How do you grip a surface that is both oily and charged? This site combines strands rich in leucine and valine with helices bearing arginine, lysine and glutamate. A binder has to cover the nonpolar parts without stranding polar groups away from water.

Our target comes from MalT, an ATP-dependent transcriptional activator of Enterobacterales: MLIPSKLSRPVRLQNTVVRERLLTKLASAGNYRLVLVNGPAGYGKTTLLAQWAEENAHLGWFSLDESDNQPERFASYLIAALQQATGGHCSKSEAMSQKHQYATLSALFAQLFIELSDWSAPLCLVIDDYHLITNAQIHEAMRFFLRHQPDNLTVILLSRTLPPTGHR

We start from a 70-residue minibinder: MKDYEELFEILREIYKTDPDLLDSSEYYKYGDDYYKLRRDPDDEDVVTVEYKNDDGEKVVIVDKVLLIQI

Modelled complex:
């Protein structure tokens, strides 16, 4: 069961100063398959992306938590975000993910790319708090994703600078 | 080859602990494996991530990543 708030764009905060240089860099994001946005908590990373997202028609948003360190859960949220961004263009892939009708995550993503092959507009997928993912199966699946994704798709990973864990 | 699967965690770890490694020509050890970040000569905000396999061959894991530091 997918939690709807994890697929919602963040609310724009009214008192945040706009960094024109950073917005100019984000304007070129569609020229890349992968964009990594890094910064400490509270430095306006989410607000910058929310402001930028207001000017982009086809953007899916997926906010991670620690429970998404499970491959099937991660893939279901990822595909749901793209389903929302495309207004329902990924329905077969979404059904396959929810019914677990795939042998591997890479096979599921390959079907997603076939379904997206009919989508011609620029498309963006934002994954917030990506530093929470440590599962090797997810990393392997995302490597496959990034190597084979359609040219009109840009993946943006938001990552916080974390303090050293220091824990045992 | 299977050991290059932690790309994004390695990128975040390097940014957190030693951003100067992004300009280094040296391989960065993460776990039992060695990774290198190479800046694009035409855009300092763009990097490529390489892994050295057991045969000493360079394998590009992620090419031309746009990095935005806030």
């Amino acid at each position: 069961m997918l939690i709807p708030s994890k697929l919602s764009r963040p609310v724009r905060l009214q008192n945040t100063v706009v960094r024109e240089r950073l917005l100019t860099k984000l304007a070129s994001a569609g020229n890349y398959r992968l964009v990594l946005v890094n910064g400490p908590a509270g430095y306006g990373k989410t607000t910058l992306l929310a402001q930028w997202a207001e000017e982009n028609a086809h953007l899916g948003w997926f906010s991670l938590d620690e429970s998404d360190n499970q491959p099937e859960r991660f893939a279901s949220y990822l595909i749901a975000a793209l389903q929302q961004a495309t207004g329902g263009h990924c329905s077969k892939s979404e059904a396959m993910s929810q019914k677990h009708q795939y042998a591997t995550l890479s096979a599921l993503f390959a079907q997603l790319f076939i379904e997206l092959s009919d989508w011609s507009a620029p498309l963006c997928l934002v994954i917030d708090d990506y530093h929470l993912i440590t599962n090797a199966q997810i990393h392997e699946a995302m490597r496959f994703f990034l190597r084979h994704q359609p040219d009109n798709l840009t993946v943006i990973l938001l990552s916080r600078t974390l303090p050293p864990t220091g824990h045992r | 080859m299977k050991d290059y699967e932690e790309l994004f965690e390695i990128l975040r770890e390097i940014y957190k602990t030693d951003p100067d490694l992004l300009d280094s020509s040296e391989y960065y050890k993460y776990g039992d494996d060695y990774y290198k970040l190479r800046r694009d000569p035409d855009d300092e905000d763009v990097v490529t991530v390489e892994y050295k396999n057991d045969d000493g061959e360079k394998v590009v894991i992620v090419d031309k990543v746009l990095l935005i530091q806030i």

All structures and binding effects here are computed, and only experiments could confirm them.

At the outset, the binder's fourth strand pairs with the target strand running from Leu34 to Asn38, and its first helix lies alongside. Mutations are always in the binder, and each trial is compared with the current lead, initially this starting design.

## Trial 1

With asparagine in place of Glu6, tyrosine in place of Lys16 and Val60, and methionine in place of Lys64, predicted binding is reduced.

Binder Tyr16 hydrogen-bonds to target Asn38, while the new Asn6 and Tyr60 reach target His139 and Arg147. But the binder shifts, and its Tyr15 leaves target Asn38. New contacts alone evidently guarantee nothing. We keep the starting design.

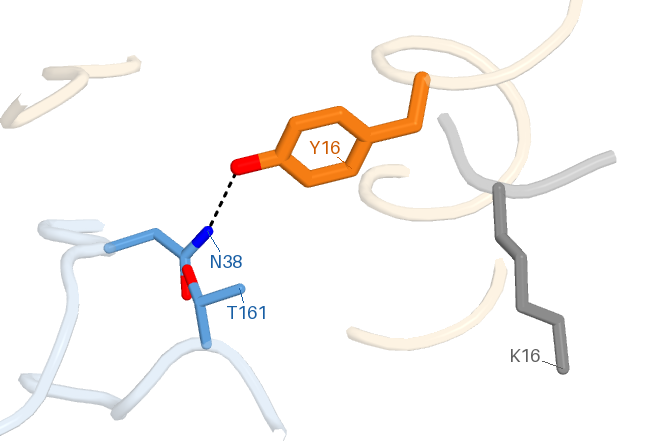
Tyrosine in place of Lys16 near target Asn38 and Thr161, with old side chains gray, new ones orange and target residues blue. Throughout, dashed lines are the polar contacts of just the one model drawn; the text follows the consensus of the predictions, so the two can differ.

## Trial 2

If the binder takes on arginine in place of Glu6 and lysine in place of Glu13, its engagement will likely be enhanced.

Neither position touches the target steadily, before or after. The pose moves, bringing binder Lys64 against target Tyr32 and costing Phe8 some of its packing. The contacts don't explain the gain, but both mutations enter the current lead.

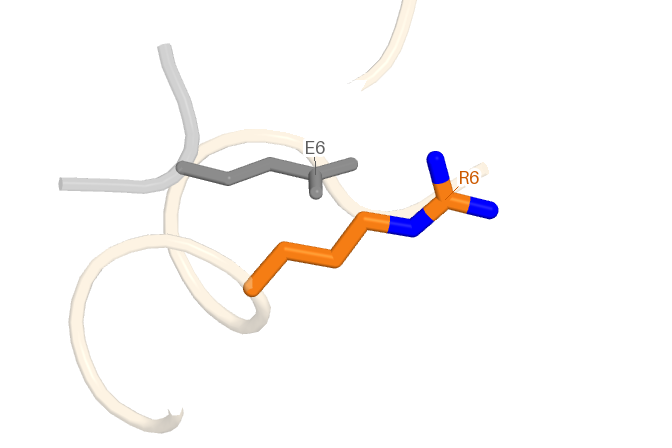
Arginine in place of Glu6, with no target residue close enough to draw.

## Trial 3

In this binder, threonine in place of Val46 and lysine in place of Ile70 sharply reduce predicted binding.

No reliable pose emerges. In the current lead, Val46 rests on target Tyr32, and Ile70 against target Val37 and Lys45. Both mutations make nonpolar contacts more polar, and the new lysine may also repel target Lys45. Neither stays.

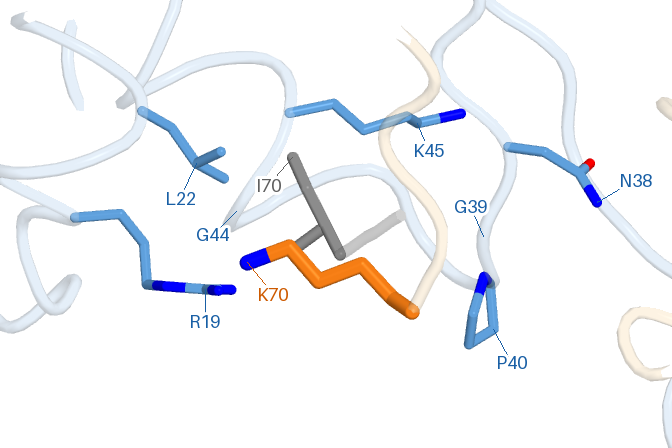
Lysine in place of Ile70, near target Asn38 and Lys45.

## Trial 4

For the variant with phenylalanine in place of Leu11 and proline in place of Ile68, binding probably deteriorates greatly.

Again the model cannot place the binder with confidence. Binder Ile68 normally covers target Leu26 and Val37 and makes backbone hydrogen bonds to target Leu36 and Asn38. Proline has no amide hydrogen, so it plausibly breaks that pairing, though a bulkier residue 11 could contribute. We discard both.

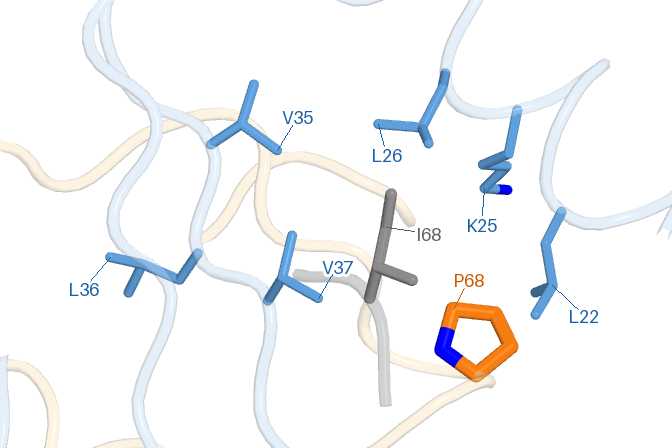
Proline in place of Ile68, near target Val35, Leu36 and Val37.

## Trial 5

With methionine in place of Leu7, phenylalanine in place of Tyr15, asparagine in place of Ile61 and leucine in place of Asp63, predicted binding is greatly enhanced.

The binder resettles, and previously idle positions engage. Its Met7 lies across target Leu36, Val37 and Asn38, its Phe15 meets target Arg143, and its Leu63 contacts target Arg33 and Leu146. Asn61 makes no lasting contact. Binder Arg6 now reaches target Ser159, and Ile14 reaches target Tyr130. Broader nonpolar coverage is a reasonable explanation, though no single mutation can claim it. All four join the current lead.

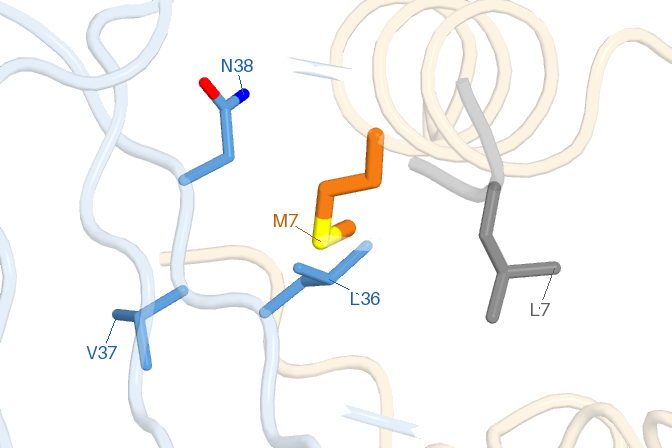
Methionine in place of Leu7, beside target Leu36, Val37 and Asn38.

## Trial 6

If the binder takes on serine in place of Arg6, tyrosine in place of Leu11, histidine in place of Lys16 and valine in place of Leu67, engagement will likely be severely impaired.

Binder Arg6 has been lying against target Asn38, His131, Ser159 and Leu162, hydrogen-bonding to the backbone of Arg160. Serine, much shorter, keeps none of this. Binder Tyr11 still covers target Leu36, but Val67 only grazes it and Met7 lets go. The current lead stands.

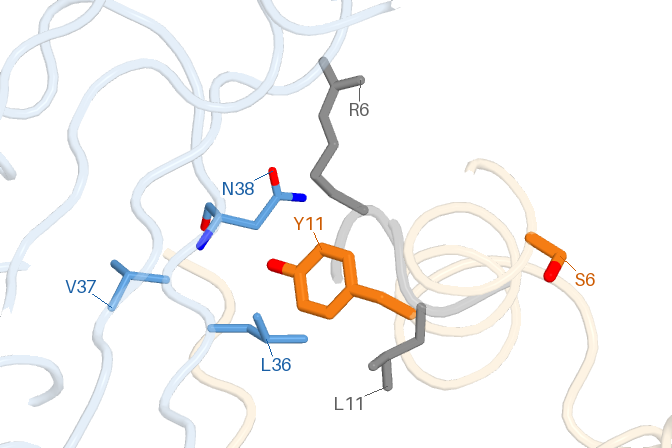
Serine in place of Arg6 and tyrosine in place of Leu11, with target Leu36, Val37 and Asn38.

## Trial 7

In this binder, isoleucine in place of Val46 and arginine in place of Leu67 cut predicted binding sharply.

Binder Arg67 abandons target Leu36, as does Met7, while Ile46 only brushes target Tyr32. A charged group seems ill suited to covering a leucine, although the two mutations aren't separated. We keep neither.

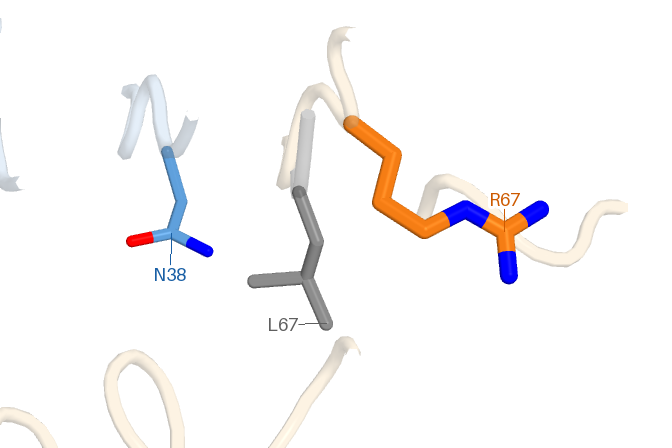
Arginine in place of Leu67, near target Asn38.

## Trial 8

For the variant with leucine in place of Phe15, arginine in place of Lys16, glutamate in place of Asp45 and asparagine in place of Gln69, binding probably deteriorates.

Binder Arg16 gains a salt bridge to target Glu140 but sits near the like-charged Arg143, on which Leu15 has little purchase. Binder Glu45 preserves the bridge to target Lys25. The shorter Asn69 still hydrogen-bonds to target Asn38, but no longer to its backbone. The losses apparently prevail, so the current lead remains.

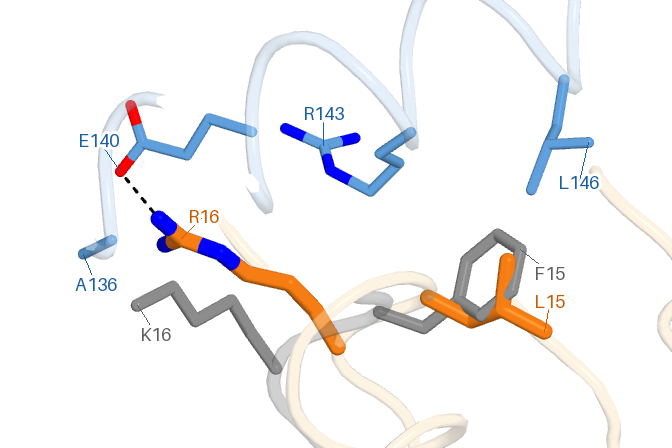
Arginine in place of Lys16 and leucine in place of Phe15, near target Glu140, Arg143 and Leu146.

## Trial 9

With isoleucine in place of Arg6 and Leu66, tryptophan in place of Phe15 and glutamate in place of Leu63, predicted binding falls steeply.

Binder positions 6 and 63 lose their hold on the target. In a shifted pose, Trp15 occupies the area around target Leu36 and Asn38, which binder Met7 vacates. Ile66 preserves the strand pairing, so the trouble may lie in the rearrangement around it. Nothing carries forward.

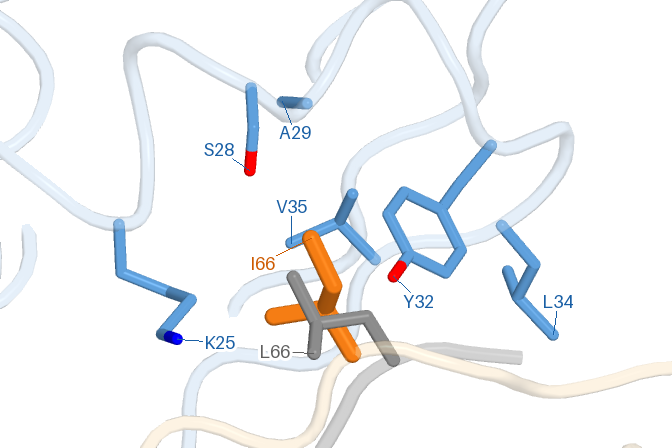
Isoleucine in place of Leu66, near target Lys25, Tyr32 and Val35.

## Trial 10

If the binder takes on glutamate in place of Ile14 and isoleucine in place of Leu66, engagement will likely be much impaired.

Binder Ile14 nestles among target Tyr130, Arg143 and Leu146. Glutamate trades that for hydrogen bonds to target Tyr130 and His139, which may not repay the cost of pulling a charge from water. Ile66 again keeps its contacts, but it appears in both this setback and the previous one, so we cannot clear it. Both are dropped.

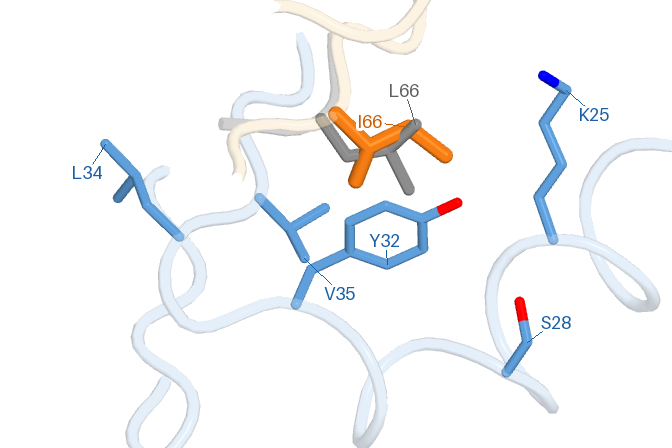
Isoleucine in place of Leu66, beside target Tyr32, Leu34 and Val35.

## Trial 11

In this binder, glutamine in place of Tyr51 and isoleucine in place of Leu67 reduce predicted binding.

Binder Tyr51 leans on target Arg147 and hydrogen-bonds to its backbone, whereas glutamine scarcely reaches it. Ile67 loosens the contact with target Leu36, suggesting that shape matters even between isomers. The current lead holds.

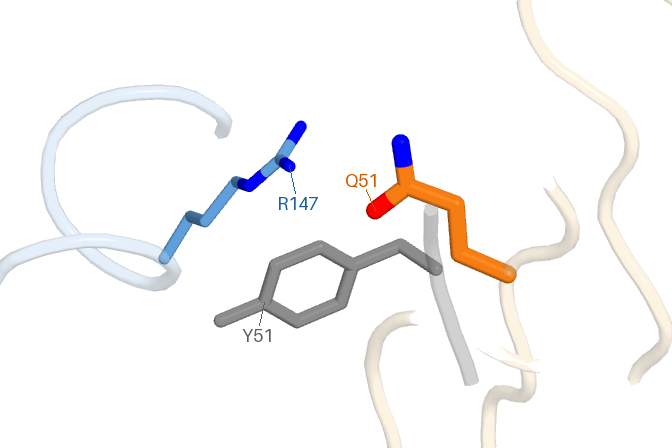
Glutamine in place of Tyr51, near target Arg147.

## Trial 12

For the variant with aspartate in place of Tyr30 and glutamate in place of Asp33, binding probably improves.

Binder residue 30 exchanges a hydrogen bond to target Glu140 and packing on target Arg143 for a salt bridge to that arginine. Glu33 maintains the bridge to target Arg147. Giving each arginine an acidic partner plausibly outweighs some lost packing by binder Ile14 and Val65. This becomes the current lead.

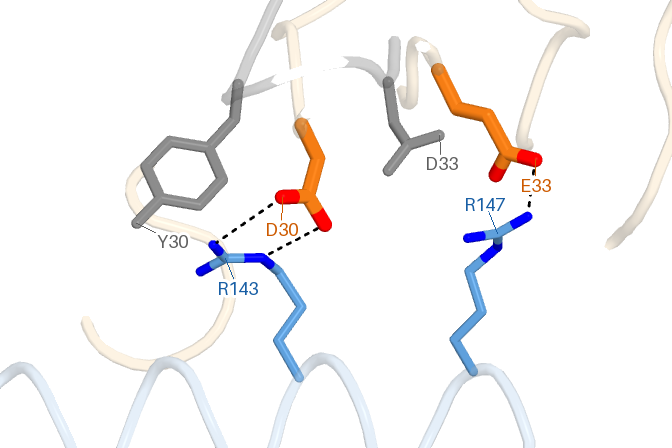
Aspartate in place of Tyr30 and glutamate in place of Asp33, with target Arg143 and Arg147.

## Trial 13

With methionine in place of Ile10, arginine in place of Leu11, leucine in place of Phe15 and aspartate in place of Lys16, predicted binding is greatly reduced.

The helix's contacts unravel as the pose shifts. Binder residue 10 leaves target Tyr130, residue 15 leaves target Arg143, and residue 16 forfeits its salt bridge to target Glu140. Arg11 only skims target Leu36, which leucine had covered. We retain none of these.

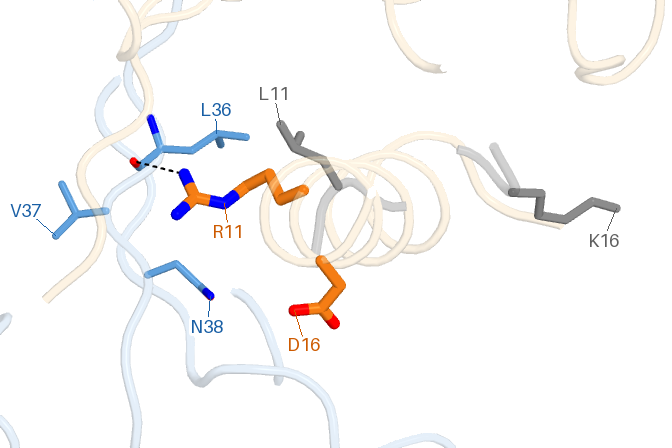
Arginine in place of Leu11 and aspartate in place of Lys16, with target Leu36, Val37 and Asn38.

## Trial 14

If the binder takes on phenylalanine in place of Tyr51 and proline in place of Val62, engagement will likely be impaired.

Binder Phe51 still rests on target Arg147. However, binder Lys64 loses its backbone hydrogen bond to target Arg33, perhaps because the nearby proline distorts the strand. Binder Lys16 also parts from target Glu140. The current lead is unchanged.

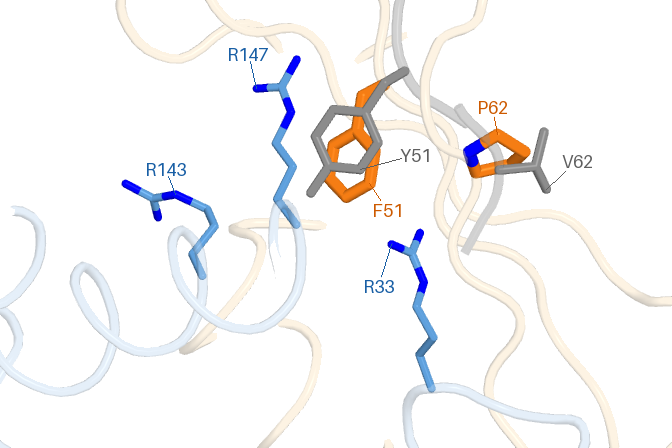
Phenylalanine in place of Tyr51 and proline in place of Val62, with target Arg33, Arg143 and Arg147.

## Trial 15

In this binder, glutamate in place of Met7, threonine in place of Lys13 and isoleucine in place of Tyr51 and Leu67 markedly reduce predicted binding.

Binder positions 13, 51 and 67 keep their partners. Glu7 makes a backbone hydrogen bond with target Asn38 but gives up methionine's packing there and on target Leu36. Neighboring Arg6 loses target Asn38 and His131. Charge at position 7 is therefore a suspect, and we set the variant aside.

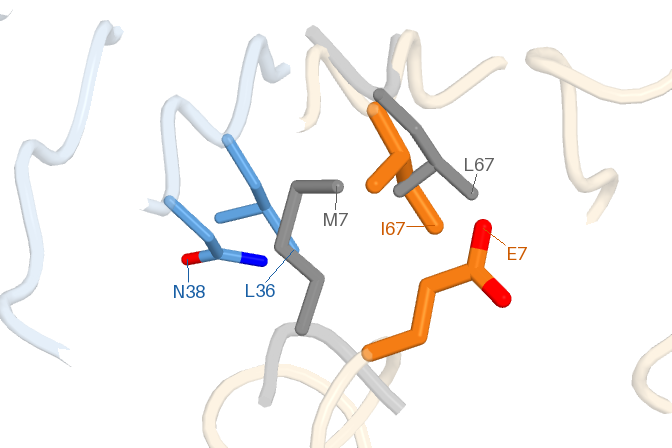
Glutamate in place of Met7 and isoleucine in place of Leu67, near target Leu36 and Asn38.

## Trial 16

For the variant with tryptophan in place of Phe15, leucine in place of Asp45, methionine in place of Leu66 and asparagine in place of Gln69, binding probably deteriorates badly.

Binder Trp15 and Met66 both touch more of the target. Yet Leu45 cannot form the salt bridge to target Lys25, and Asn69 again misses the backbone of target Asn38. Extra bulk seems not to replace these polar links. We keep the current lead.

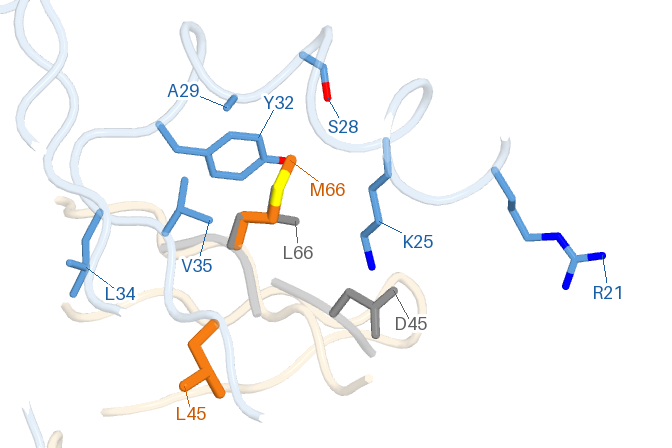
Methionine in place of Leu66 and leucine in place of Asp45, near target Lys25, Tyr32 and Val35.

## Trial 17

With phenylalanine in place of Tyr51 and serine in place of Val59, predicted binding is reduced.

The binder's ring stays on target Arg147, and position 59 has no stable contact either way. The contacts offer no clear explanation, though both variants with Phe51 have now fallen short. Neither mutation is adopted.

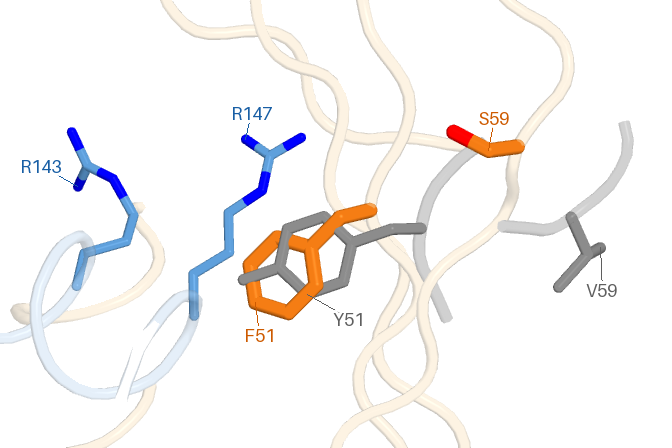
Phenylalanine in place of Tyr51 and serine in place of Val59, with target Arg143 and Arg147.

## Trial 18

If the binder takes on glutamate in place of Lys2 and Leu67, threonine in place of Val46 and methionine in place of Leu66, engagement will likely be heavily impaired.

Binder Glu2 removes a like-charge encounter with target Arg21, but positions 46, 66 and 67 all disengage, including residue 66's backbone pairing. Methionine kept that pairing in trial 16, which casts more suspicion on the other changes, especially a charge facing target Leu36. The current lead stays.

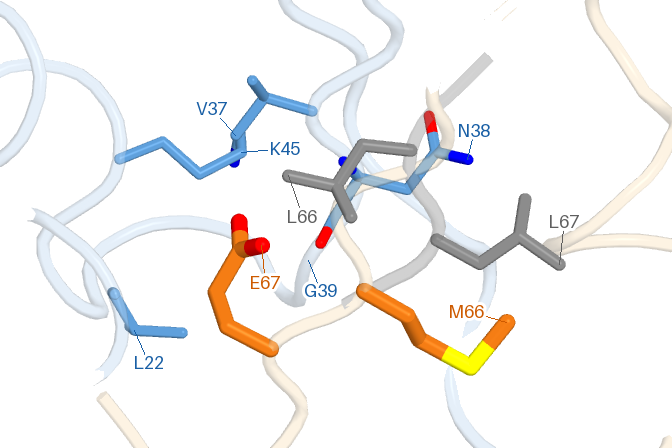
Methionine in place of Leu66 and glutamate in place of Leu67, with target Leu22, Val37 and Asn38.

## Trial 19

In this binder, proline in place of Glu44 and serine in place of Val59 leave predicted binding essentially unaltered.

Both sit in binder loops. Position 44 stays clear of the target, and Ser59 just brushes target Arg147. This tolerance hints that Phe51 was the costlier change in trial 17. With no gain, we keep the current lead.

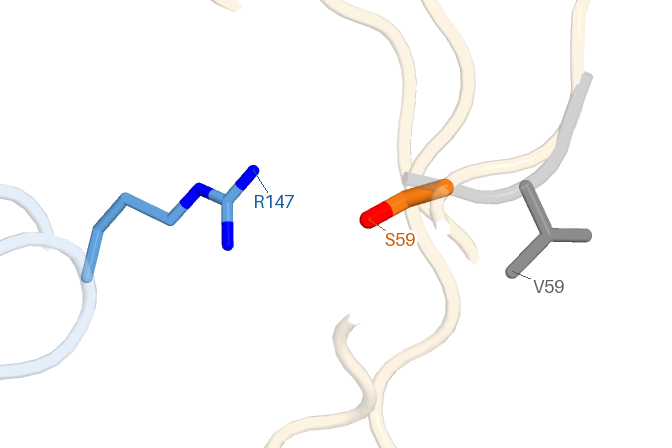
Serine in place of Val59, near target Arg147.

## What this target wants

The best design comes from trial 12 and carries the mutations of trials 2 and 5 as well. Its modelled interface is confident, and its predicted binding far exceeds that of the start.

Here is its sequence: MKDYERMFEILRKIFKTDPDLLDSSEYYKDGDEYYKLRRDPDDEDVVTVEYKNDDGEKVVNVLKVLLIQI

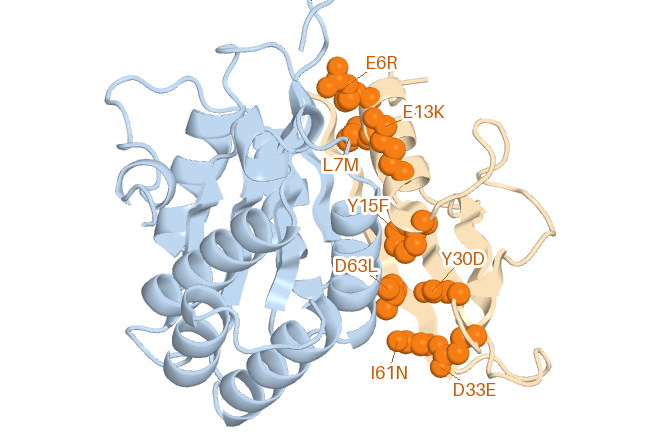
The final complex, with the target pale blue, the binder pale orange and side chains that differ from the start as orange spheres.

Because mutations came in groups, preferences at single positions are inferences. The predictions favor an unbroken binder strand from Lys64 through Ile70, paired with the target's backbone from Arg33 to Asn38. It should present nonpolar side chains at 63, 65 to 68 and 70, with leucine preferred at 66 and 67, and a glutamine at 69 to reach target Asn38.

On the binder's helix, they favor a long arginine at 6, nonpolar Met7 and Leu11 over target Leu36, Ile10 and Ile14 against target Tyr130, and Phe15 on target Arg143. Around the rim, they favor acids at binder positions 30, 33 and 45, facing target Arg143, Arg147 and Lys25, with the binder's Val46 on target Tyr32 and its Tyr51 on target Arg147.

They argue against proline in the pairing strand, against shortening the side chains at 6 and 69, and above all against charge at binder positions 7, 11, 14, 67 and 70, where this target appears to want nonpolar cover.